Nanobody mutations at the surface of ribosomal protein bL21

The target is large ribosomal subunit protein bL21 from a Planctomycetota bacterium: MYAVIQDRNRQYKATAGERLTLDRAEHEVGATFEMPVLLVSDGATVKVGAPFVAGAKAVCKVVSHTRGDKITVGKFKRRKHMTNRRKGFRAELTVIEVVSINA

The binder starts as this nanobody: AVQLQASGGGFVQPGGSLRLSCAASGFTSRIVLMGWFRQAPGKEREFVSAILVELDETYYADSVKGRFTISRDNSKNTVYLQMNSLRAEDTATYYCAALAVNLLGRNSDTIESYWGQGTQVTVSS

Predicted starting complex, target first:
Amino acid sequence: MYAVIQDRNRQYKATAGERLTLDRAEHEVGATFEMPVLLVSDGATVKVGAPFVAGAKAVCKVVSHTRGDKITVGKFKRRKHMTNRRKGFRAELTVIEVVSINA
Amino acid sequence: AVQLQASGGGFVQPGGSLRLSCAASGFTSRIVLMGWFRQAPGKEREFVSAILVELDETYYADSVKGRFTISRDNSKNTVYLQMNSLRAEDTATYYCAALAVNLLGRNSDTIESYWGQGTQVTVSS
């Protein structure tokens, strides 16, 4: 059994016991929270929400907050004595565990 | 104004085929799912098929698996439902539906459902 969730601008397939990496969420590590689901499938039947499946939620627990790989922005050498300036950017992420899918 | 225009319904004999189209227009929000539902007289509306826009995955009700195929044309914001091997029990009004998300900020995002007016499919000898 799995559910599809929409979190901000992204869709995720959620299965109990698996982990998802979301954009940084404001829940504390160890917190449990619920997410509404767009659809639920058990492989044989599918329920699709309008917009969410009534009575269905994904129960999630925050595992950690982390940052993605560093992305370097900037130019390499342009002239003999000029130094390239580089800025690092790392996406802020939240790892959650899907505790259960209540359908 | 937001519109879902469903077309392609009609009368067909058992074993025949029809192709439904649903064109979405006027959306300022991001469509995340498009699909088809149907309702026969005296019965509840039931799910037929859907496609998730970002995951690009398709879903079907058990009663139509292997006979119906949903597809999408991104350039026209249009979905199609190819209905083959039609049976009398497929007779219903077919509704196109869309789910769209408004990204207003963290925890302010909303998802709303939109429905077309429906197109009639009649399968009879």
């Amino acid at each position: 059994m799995y559910a599809v969730i929409q979190d901000r601008n992204r869709q995720y397939k959620a299965t109990a016991g698996e982990r998802l990496t979301l954009d940084r969420a404001e829940h504390e590590v160890g917190a449990t929270f619920e997410m509404p689901v767009l659809l639920v499938s058990d492989g044989a039947t599918v329920k699709v929400g309008a917009p969410f499946v009534a009575g269905a939620k994904a129960v999630c627990k925050v595992v950690s907050h982390t940052r993605g790989d560093k992305i370097t922005v900037g130019k390499f050498k342009r002239r003999k004595h000029m130094t390239n300036r580089r800025k690092g950017f790392r996406a802020e992420l939240t790892v959650i565990e899907v505790v259960s899918i209540n359908a | 104004a937001v519109q879902l225009q469903a077309s392609g319904g009609g009368f067909v004999q058992p074993g025949g085929s029809l192709r439904l189209s649903c064109a979405a227009s006027g959306f300022t929000s991001r469509i995340v799912l498009m699909g088809w539902f149907r309702q026969a007289p005296g019965k509840e509306r039931e799910f037929v098929s859907a496609i998730l826009v970002e995951l690009d995955e398709t879903y079907y009700a058990d009663s139509v698996k292997g006979r119906f195929t949903i597809s999408r044309d991104n350039s026209k914001n249009t979905v199609y439902l190819q209905m083959n091997s039609l049976r009398a029990e497929d007779t219903a009004t077919y509704y196109c539906a869309a789910l769209a998300v408004n990204l207003l900020g963290r925890n302010s995002d909303t998802i709303e459902s939109y429905w077309g007016q429906g197109t009639q499919v009649t399968v009879s000898s």

Numbering is sequential along each chain and follows no antibody scheme. The site has a polar stretch, where target Gln6, Arg8, Asn9, Arg10, Gln11 and Lys13 meet the binder's three CDR loops. It also has a hydrophobic patch, which includes target Leu39, Val46, Val48, Ala50, Pro51 and Phe52. Every structure here, and every gain, loss or tie, is computed rather than measured.

What happens if Y59W enlarges an aromatic ring in CDR2?

Prediction: The mutant is inferior to the starting design by the score. Binder Tyr59 hydrogen-bonds to target Tyr2 and lies against Tyr2, Leu39 and Val46. Tryptophan is bulkier and lacks the hydroxyl, but the mutant cannot be placed reliably on the target, so the cause is uncertain.

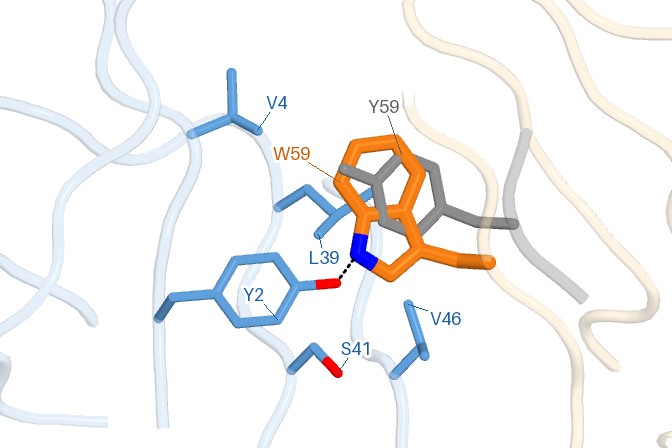
Y59W, with the old side chain gray, the new one orange, and target Tyr2, Leu39 and Val46 blue. These views use one predicted model apiece and draw its polar contacts as dashes; a bond that most other predictions lack is treated as absent in the text.

How does S113A, removing a hydroxyl in CDR3, fare?

Prediction: It is superior by the score and becomes the best design so far. Both serine and alanine rest against target Ala50. A methyl group probably suits this nonpolar neighbor better than a hydroxyl does.

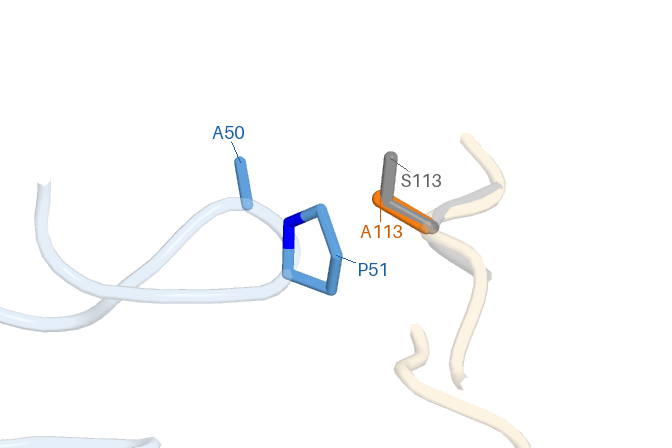
S113A beside target Ala50 and Pro51.

What about V53T in CDR2 together with L99N, D109F and I111L in CDR3?

Prediction: By the score this mutant is superior, and all four mutations carry forward. Binder Asn99 keeps leucine's contact with target Pro51, reaches Leu38, and hydrogen-bonds to the backbone of Gly49 and Pro51. Binder Phe109 lies against target Asp7 and Arg8, where aspartate only grazed Arg8. Binder Leu111 keeps target Gln6, Pro51 and Phe52 but loses Leu38, while position 53 still just brushes target Gln11. The new bonds and packing may both help, but no single mutation can take the credit.

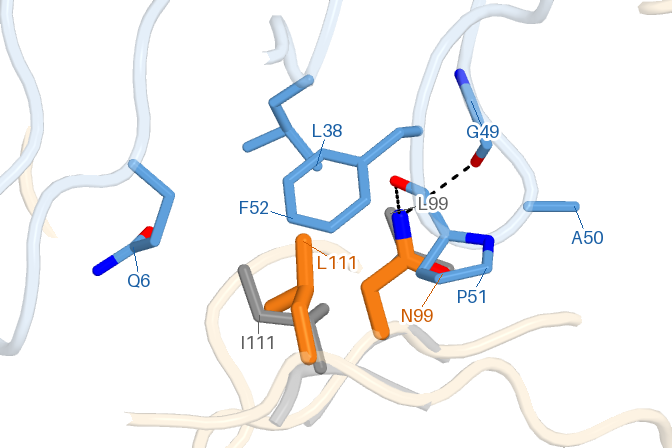
I111L and L99N among target Gln6, Leu38, Gly49, Pro51 and Phe52.

What if F109L trades the new ring for a branched chain?

Prediction: The result is inferior by the score, so Phe109 stays. Leucine still meets target Asp7 and Arg8 and adds Pro36. Elsewhere, some contacts form while binder Leu33 loses target Leu38 and Val48, and this mixed exchange offers no clear explanation.

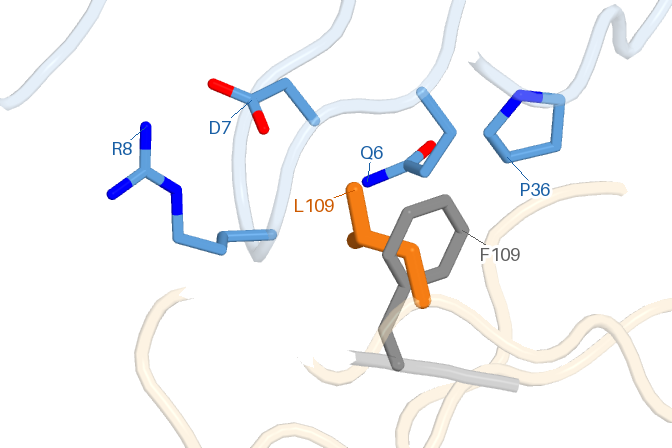
F109L near target Asp7, Arg8 and Pro36.

How does a polar residue do in CDR3, with L103N?

Prediction: This mutant is inferior by the score. Binder Leu103 lies along target Arg8 and Asn9, which asparagine scarcely reaches. Even polar residues offer carbon surfaces for packing, and leucine seems to use them better.

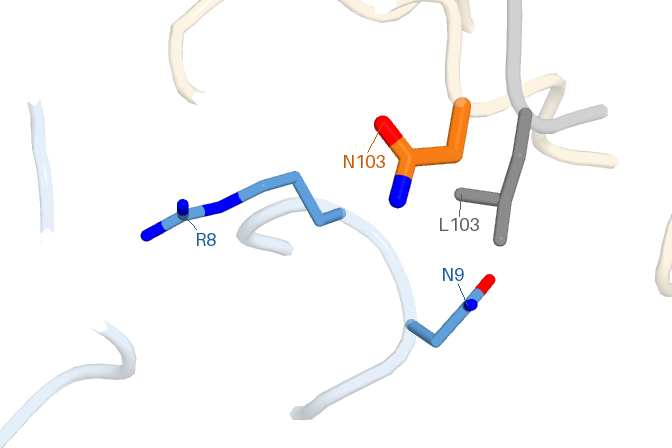
L103N beside target Arg8 and Asn9.

In CDR2, what does E54Y do?

Prediction: Tyrosine is inferior to glutamate by the score. It keeps the packing with target Arg10 and Gln11 and the bond from its own backbone to Gln11, and it gains a hydrogen bond to Arg10. It gives up glutamate's side-chain bond to the Gln11 backbone and the negative charge beside Arg10, either of which could matter.

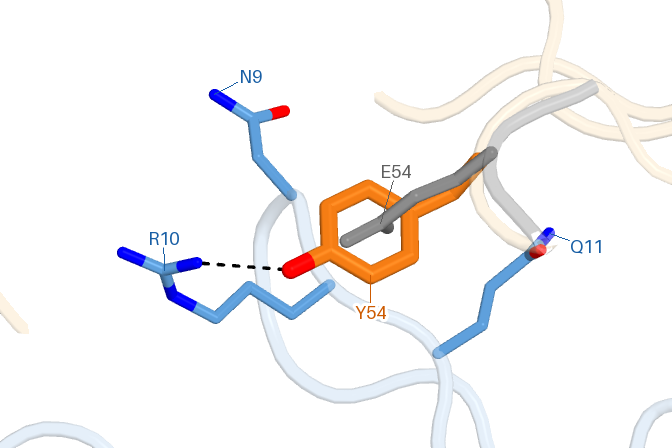
E54Y beside target Arg10 and Gln11.

And if E112V removes a negative charge from CDR3?

Prediction: The two designs are about level by the score, and Glu112 remains. Either side chain only skims target Pro51, which suggests that the interface asks little of this position.

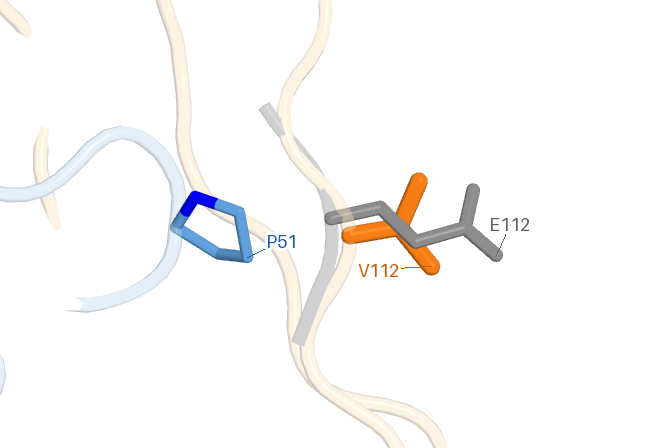
E112V near target Pro51.

What follows from a small side chain at position 54, with E54A?

Prediction: By the score, the mutant is inferior. Alanine still touches target Gln11 but loses glutamate's hydrogen bonds there, along with the contact with Arg10. A methyl group apparently lacks the reach and polarity this spot favors.

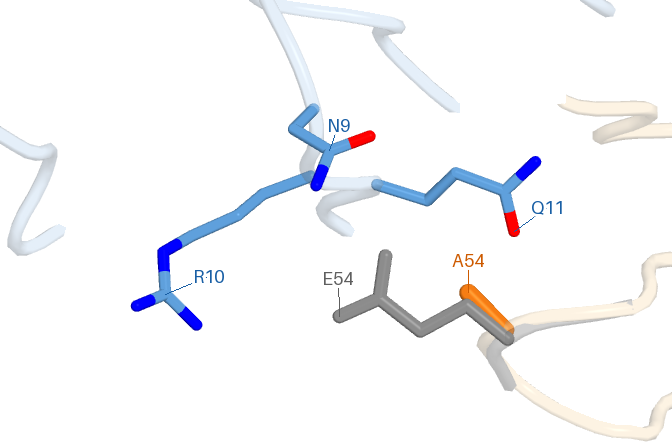
E54A facing target Arg10 and Gln11.

How does R30S in CDR1 compare?

Prediction: It is inferior by the score. In the best design so far, binder Arg30 only brushes target Asn9, and serine makes no lasting contact. Binder Leu111 also loses target Gln6, but these small differences do not fully explain the result.

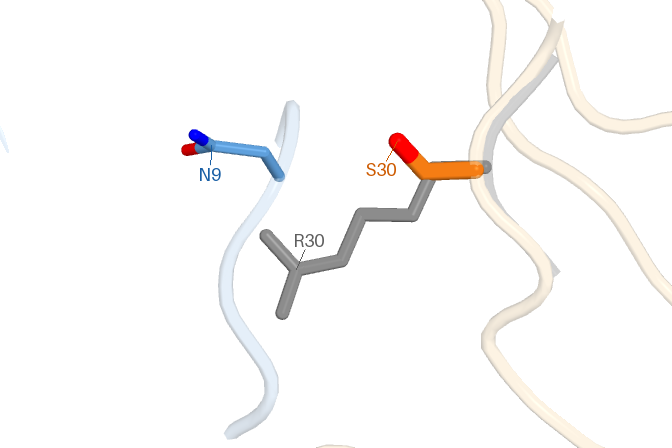
R30S near target Asn9.

What if L111Y puts an aromatic ring in CDR3?

Prediction: The mutant comes out inferior by the score. Binder Leu111 sits against target Gln6, Pro51 and Phe52. Tyrosine instead meets target Val53 and Ala54, hydrogen-bonding to the Val53 backbone, while binder Leu33 and Phe47 lose target Val48 and Val46, respectively. The ring may be too large for the original niche, so that its new bond comes at the expense of the wider fit.

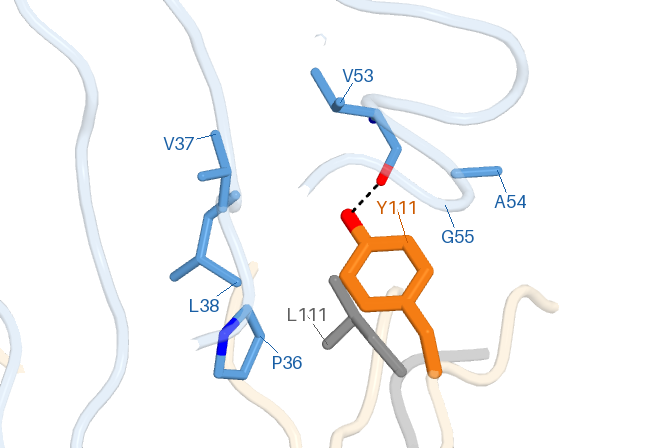
L111Y with target Leu38, Val53 and Ala54.

And a ring in CDR1, with L33F?

Prediction: Phenylalanine is inferior by the score. Binder Leu33 spans target Leu38 and Val48, whereas the ring meets only Val48. Binder Glu54 also loses its bond to the backbone of target Gln11, hinting that extra bulk here disturbs other parts of the interface.

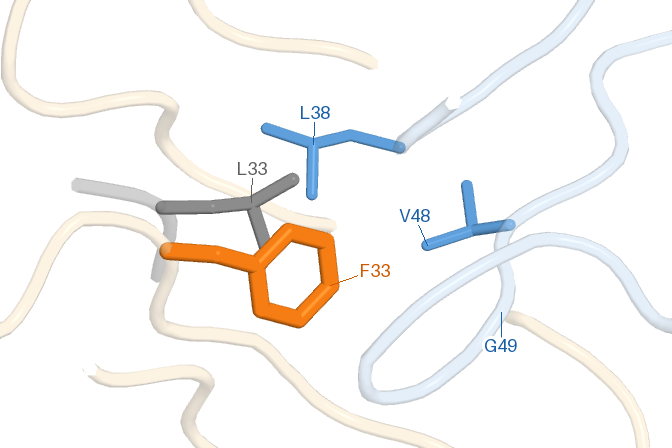
L33F beside target Leu38 and Val48.

What does a shorter side chain do at position 111, with L111V?

Prediction: This mutant is superior by the score and is now the best design so far. Valine keeps leucine's contacts with target Gln6, Pro51 and Phe52. Elsewhere, binder Leu52 picks up target Gln11 and Leu39, and binder Tyr59 regains its hydrogen bond to target Tyr2, although binder Leu33 and Asn99 lose target Leu38. The compact residue may let CDR2 settle more closely.

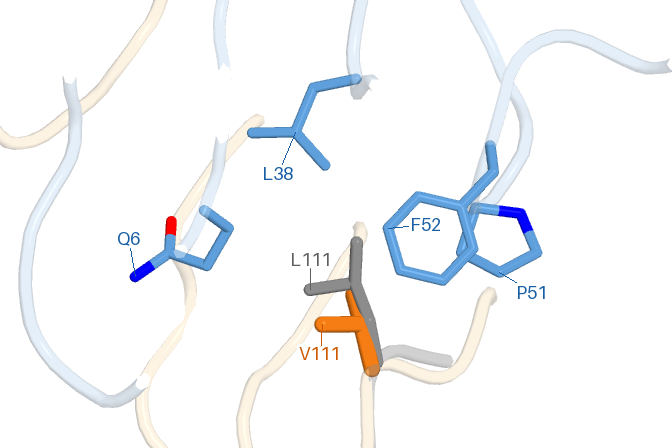
L111V among target Gln6, Pro51 and Phe52.

How do L33S, L52Y, L103N and R106K fare together?

Prediction: The combination is inferior by the score, and none is kept. Binder Ser33 loses target Val48, while binder Tyr52 adds target Leu38 to leucine's contacts. Binder Asn103 trades packing for a hydrogen bond to target Asn9, and binder Lys106 just grazes target Glu26. Binder Glu54 and Tyr59 also lose hydrogen bonding. L103N was unfavorable alone, but the blame here cannot be apportioned.

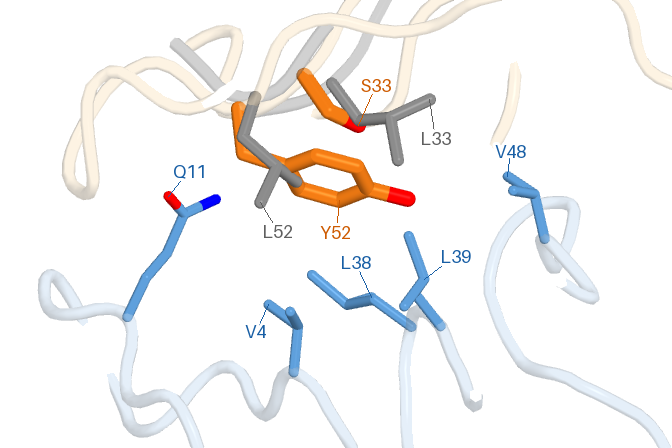
L52Y and L33S with target Val4, Gln11, Leu38, Leu39 and Val48.

What comes of N107S, exchanging one polar CDR3 residue for another?

Prediction: It is roughly a tie by the score, so Asn107 stays. Asparagine hydrogen-bonds to target Arg8 and Glu26, whereas serine keeps only the bond and packing with Glu26. The bond to Arg8 therefore looks dispensable.

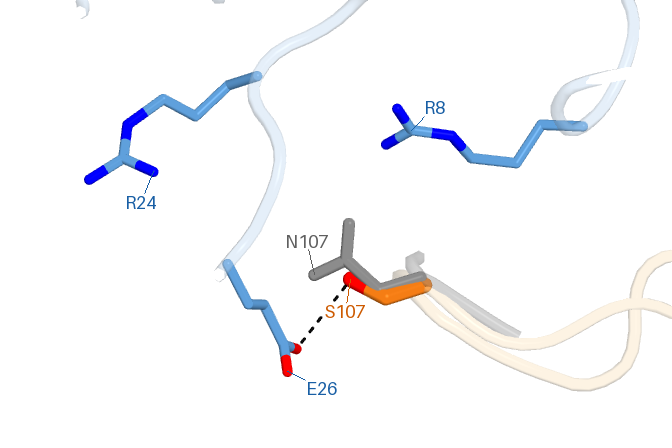
N107S near target Arg8 and Glu26.

What if F109S makes position 109 small and polar?

Prediction: The mutant is comparable by the score, and Phe109 is retained. The ring covers target Gln6, Asp7 and Arg8. Serine touches only Arg8 but hydrogen-bonds to its backbone, while binder Val101 picks up target Gln6. These gains may offset the lost packing, and leucine's side chain could not supply such a bond.

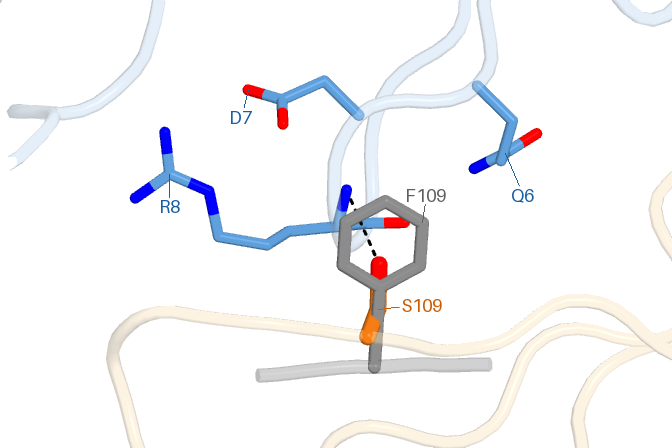
F109S beside target Gln6, Asp7 and Arg8.

What is the joint effect of E54D, N99T, V101Y and E112Y?

Prediction: By the score, the mutant is far inferior. In the best design so far, binder Glu54 forms a salt bridge with target Arg10, and both it and binder Asn99 bond to the target backbone. Binder Val101 and Glu112 make only glancing contact. Altering both bonding residues could be costly, but the mutant has no dependable modelled position to support that idea.

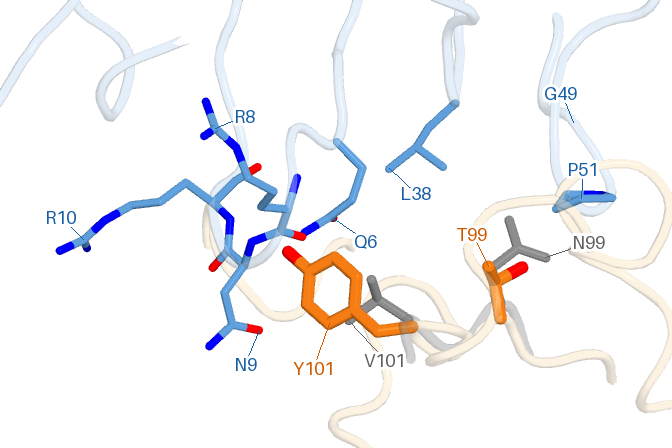
V101Y and N99T, laid onto the earlier design's pose, with target Gln6, Arg8, Gly49 and Pro51.

How does histidine serve at position 54, with E54H?

Prediction: It is inferior by the score. Histidine preserves the packing with target Arg10 and Gln11 and the hydrogen bonds to Gln11. The salt bridge to Arg10 disappears, as does binder Tyr59's bond to target Tyr2. Tyrosine, alanine and histidine all lack glutamate's negative charge, making that a plausible common cause.

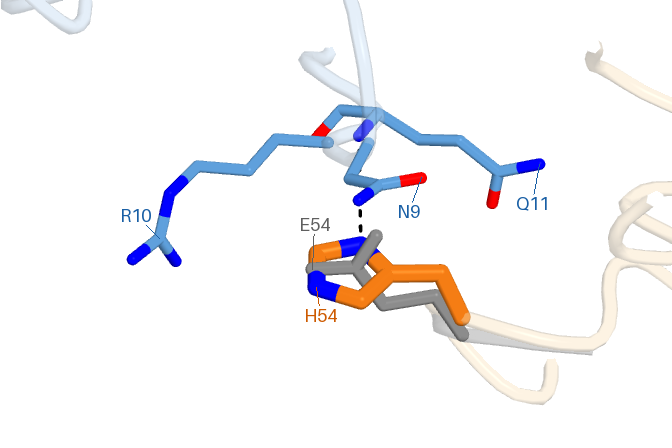
E54H beside target Arg10 and Gln11.

What happens when L52R brings a positive charge into CDR2?

Prediction: The mutant is inferior by the score, by a wide margin. Binder Leu52 nestles among target Val4, Gln11 and Leu39. With arginine, the nanobody shifts and forms a salt bridge to target Asp23. Binder Val32 loses target Gln6 and Gln11, and binder Leu33 loses target Val48. A long, charged side chain probably cannot occupy leucine's largely nonpolar seat.

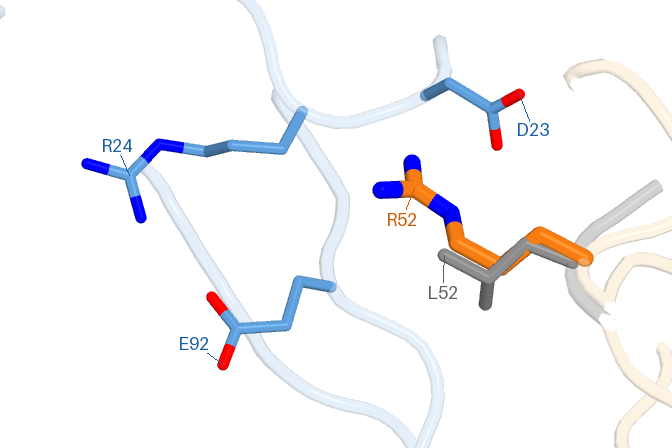
L52R with target Asp23, Arg24 and Glu92.

The best design overall carries V53T, L99N, D109F, I111V (by way of leucine) and S113A: AVQLQASGGGFVQPGGSLRLSCAASGFTSRIVLMGWFRQAPGKEREFVSAILTELDETYYADSVKGRFTISRDNSKNTVYLQMNSLRAEDTATYYCAANAVNLLGRNSFTVEAYWGQGTQVTVSS

It is far superior to the starting design by the score, and its interface is predicted with confidence, though real binding is untested.

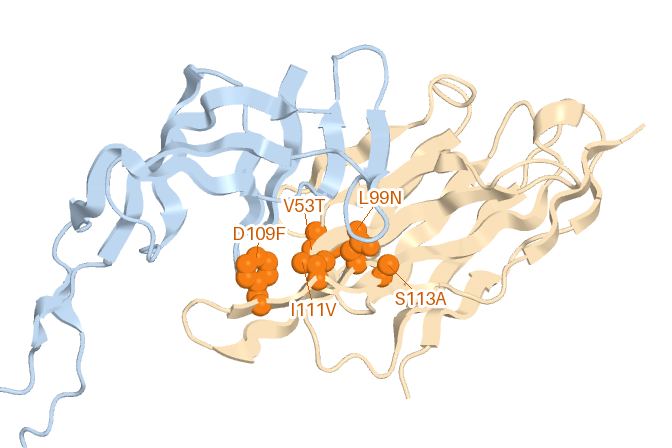
The final complex, with the target pale blue, the binder pale orange, and side chains that differ from the start as orange spheres.

What, then, does this target want from a binder? Along the polar stretch, the predictions favor backbone hydrogen bonds from binder Val32, Glu54 and Leu55 to target Gln11. They also favor matched charges, with binder Glu54 facing target Arg10 and binder Glu57 facing target Lys13. Near target Asn9, binder Leu103 and Arg30 are preferred to the small polar replacements tried.

On the hydrophobic side, the favored design has leucines at binder positions 33 and 52, the rings of Phe47 and Tyr59, and compact nonpolar residues at 111 and 113. Binder Asn99 adds hydrogen bonds to the backbone of target Gly49 and Pro51, although its benefit is never isolated. There is more freedom at binder positions 107 and 109, which each accept serine, and at 112, which accepts valine.

The predictions argue against the larger rings tried at binder positions 33, 59 and 111, against leucine at 109, against replacing Glu54, and especially against arginine at 52. They favor side chains that fit their own spot while leaving the rest of the interface seated.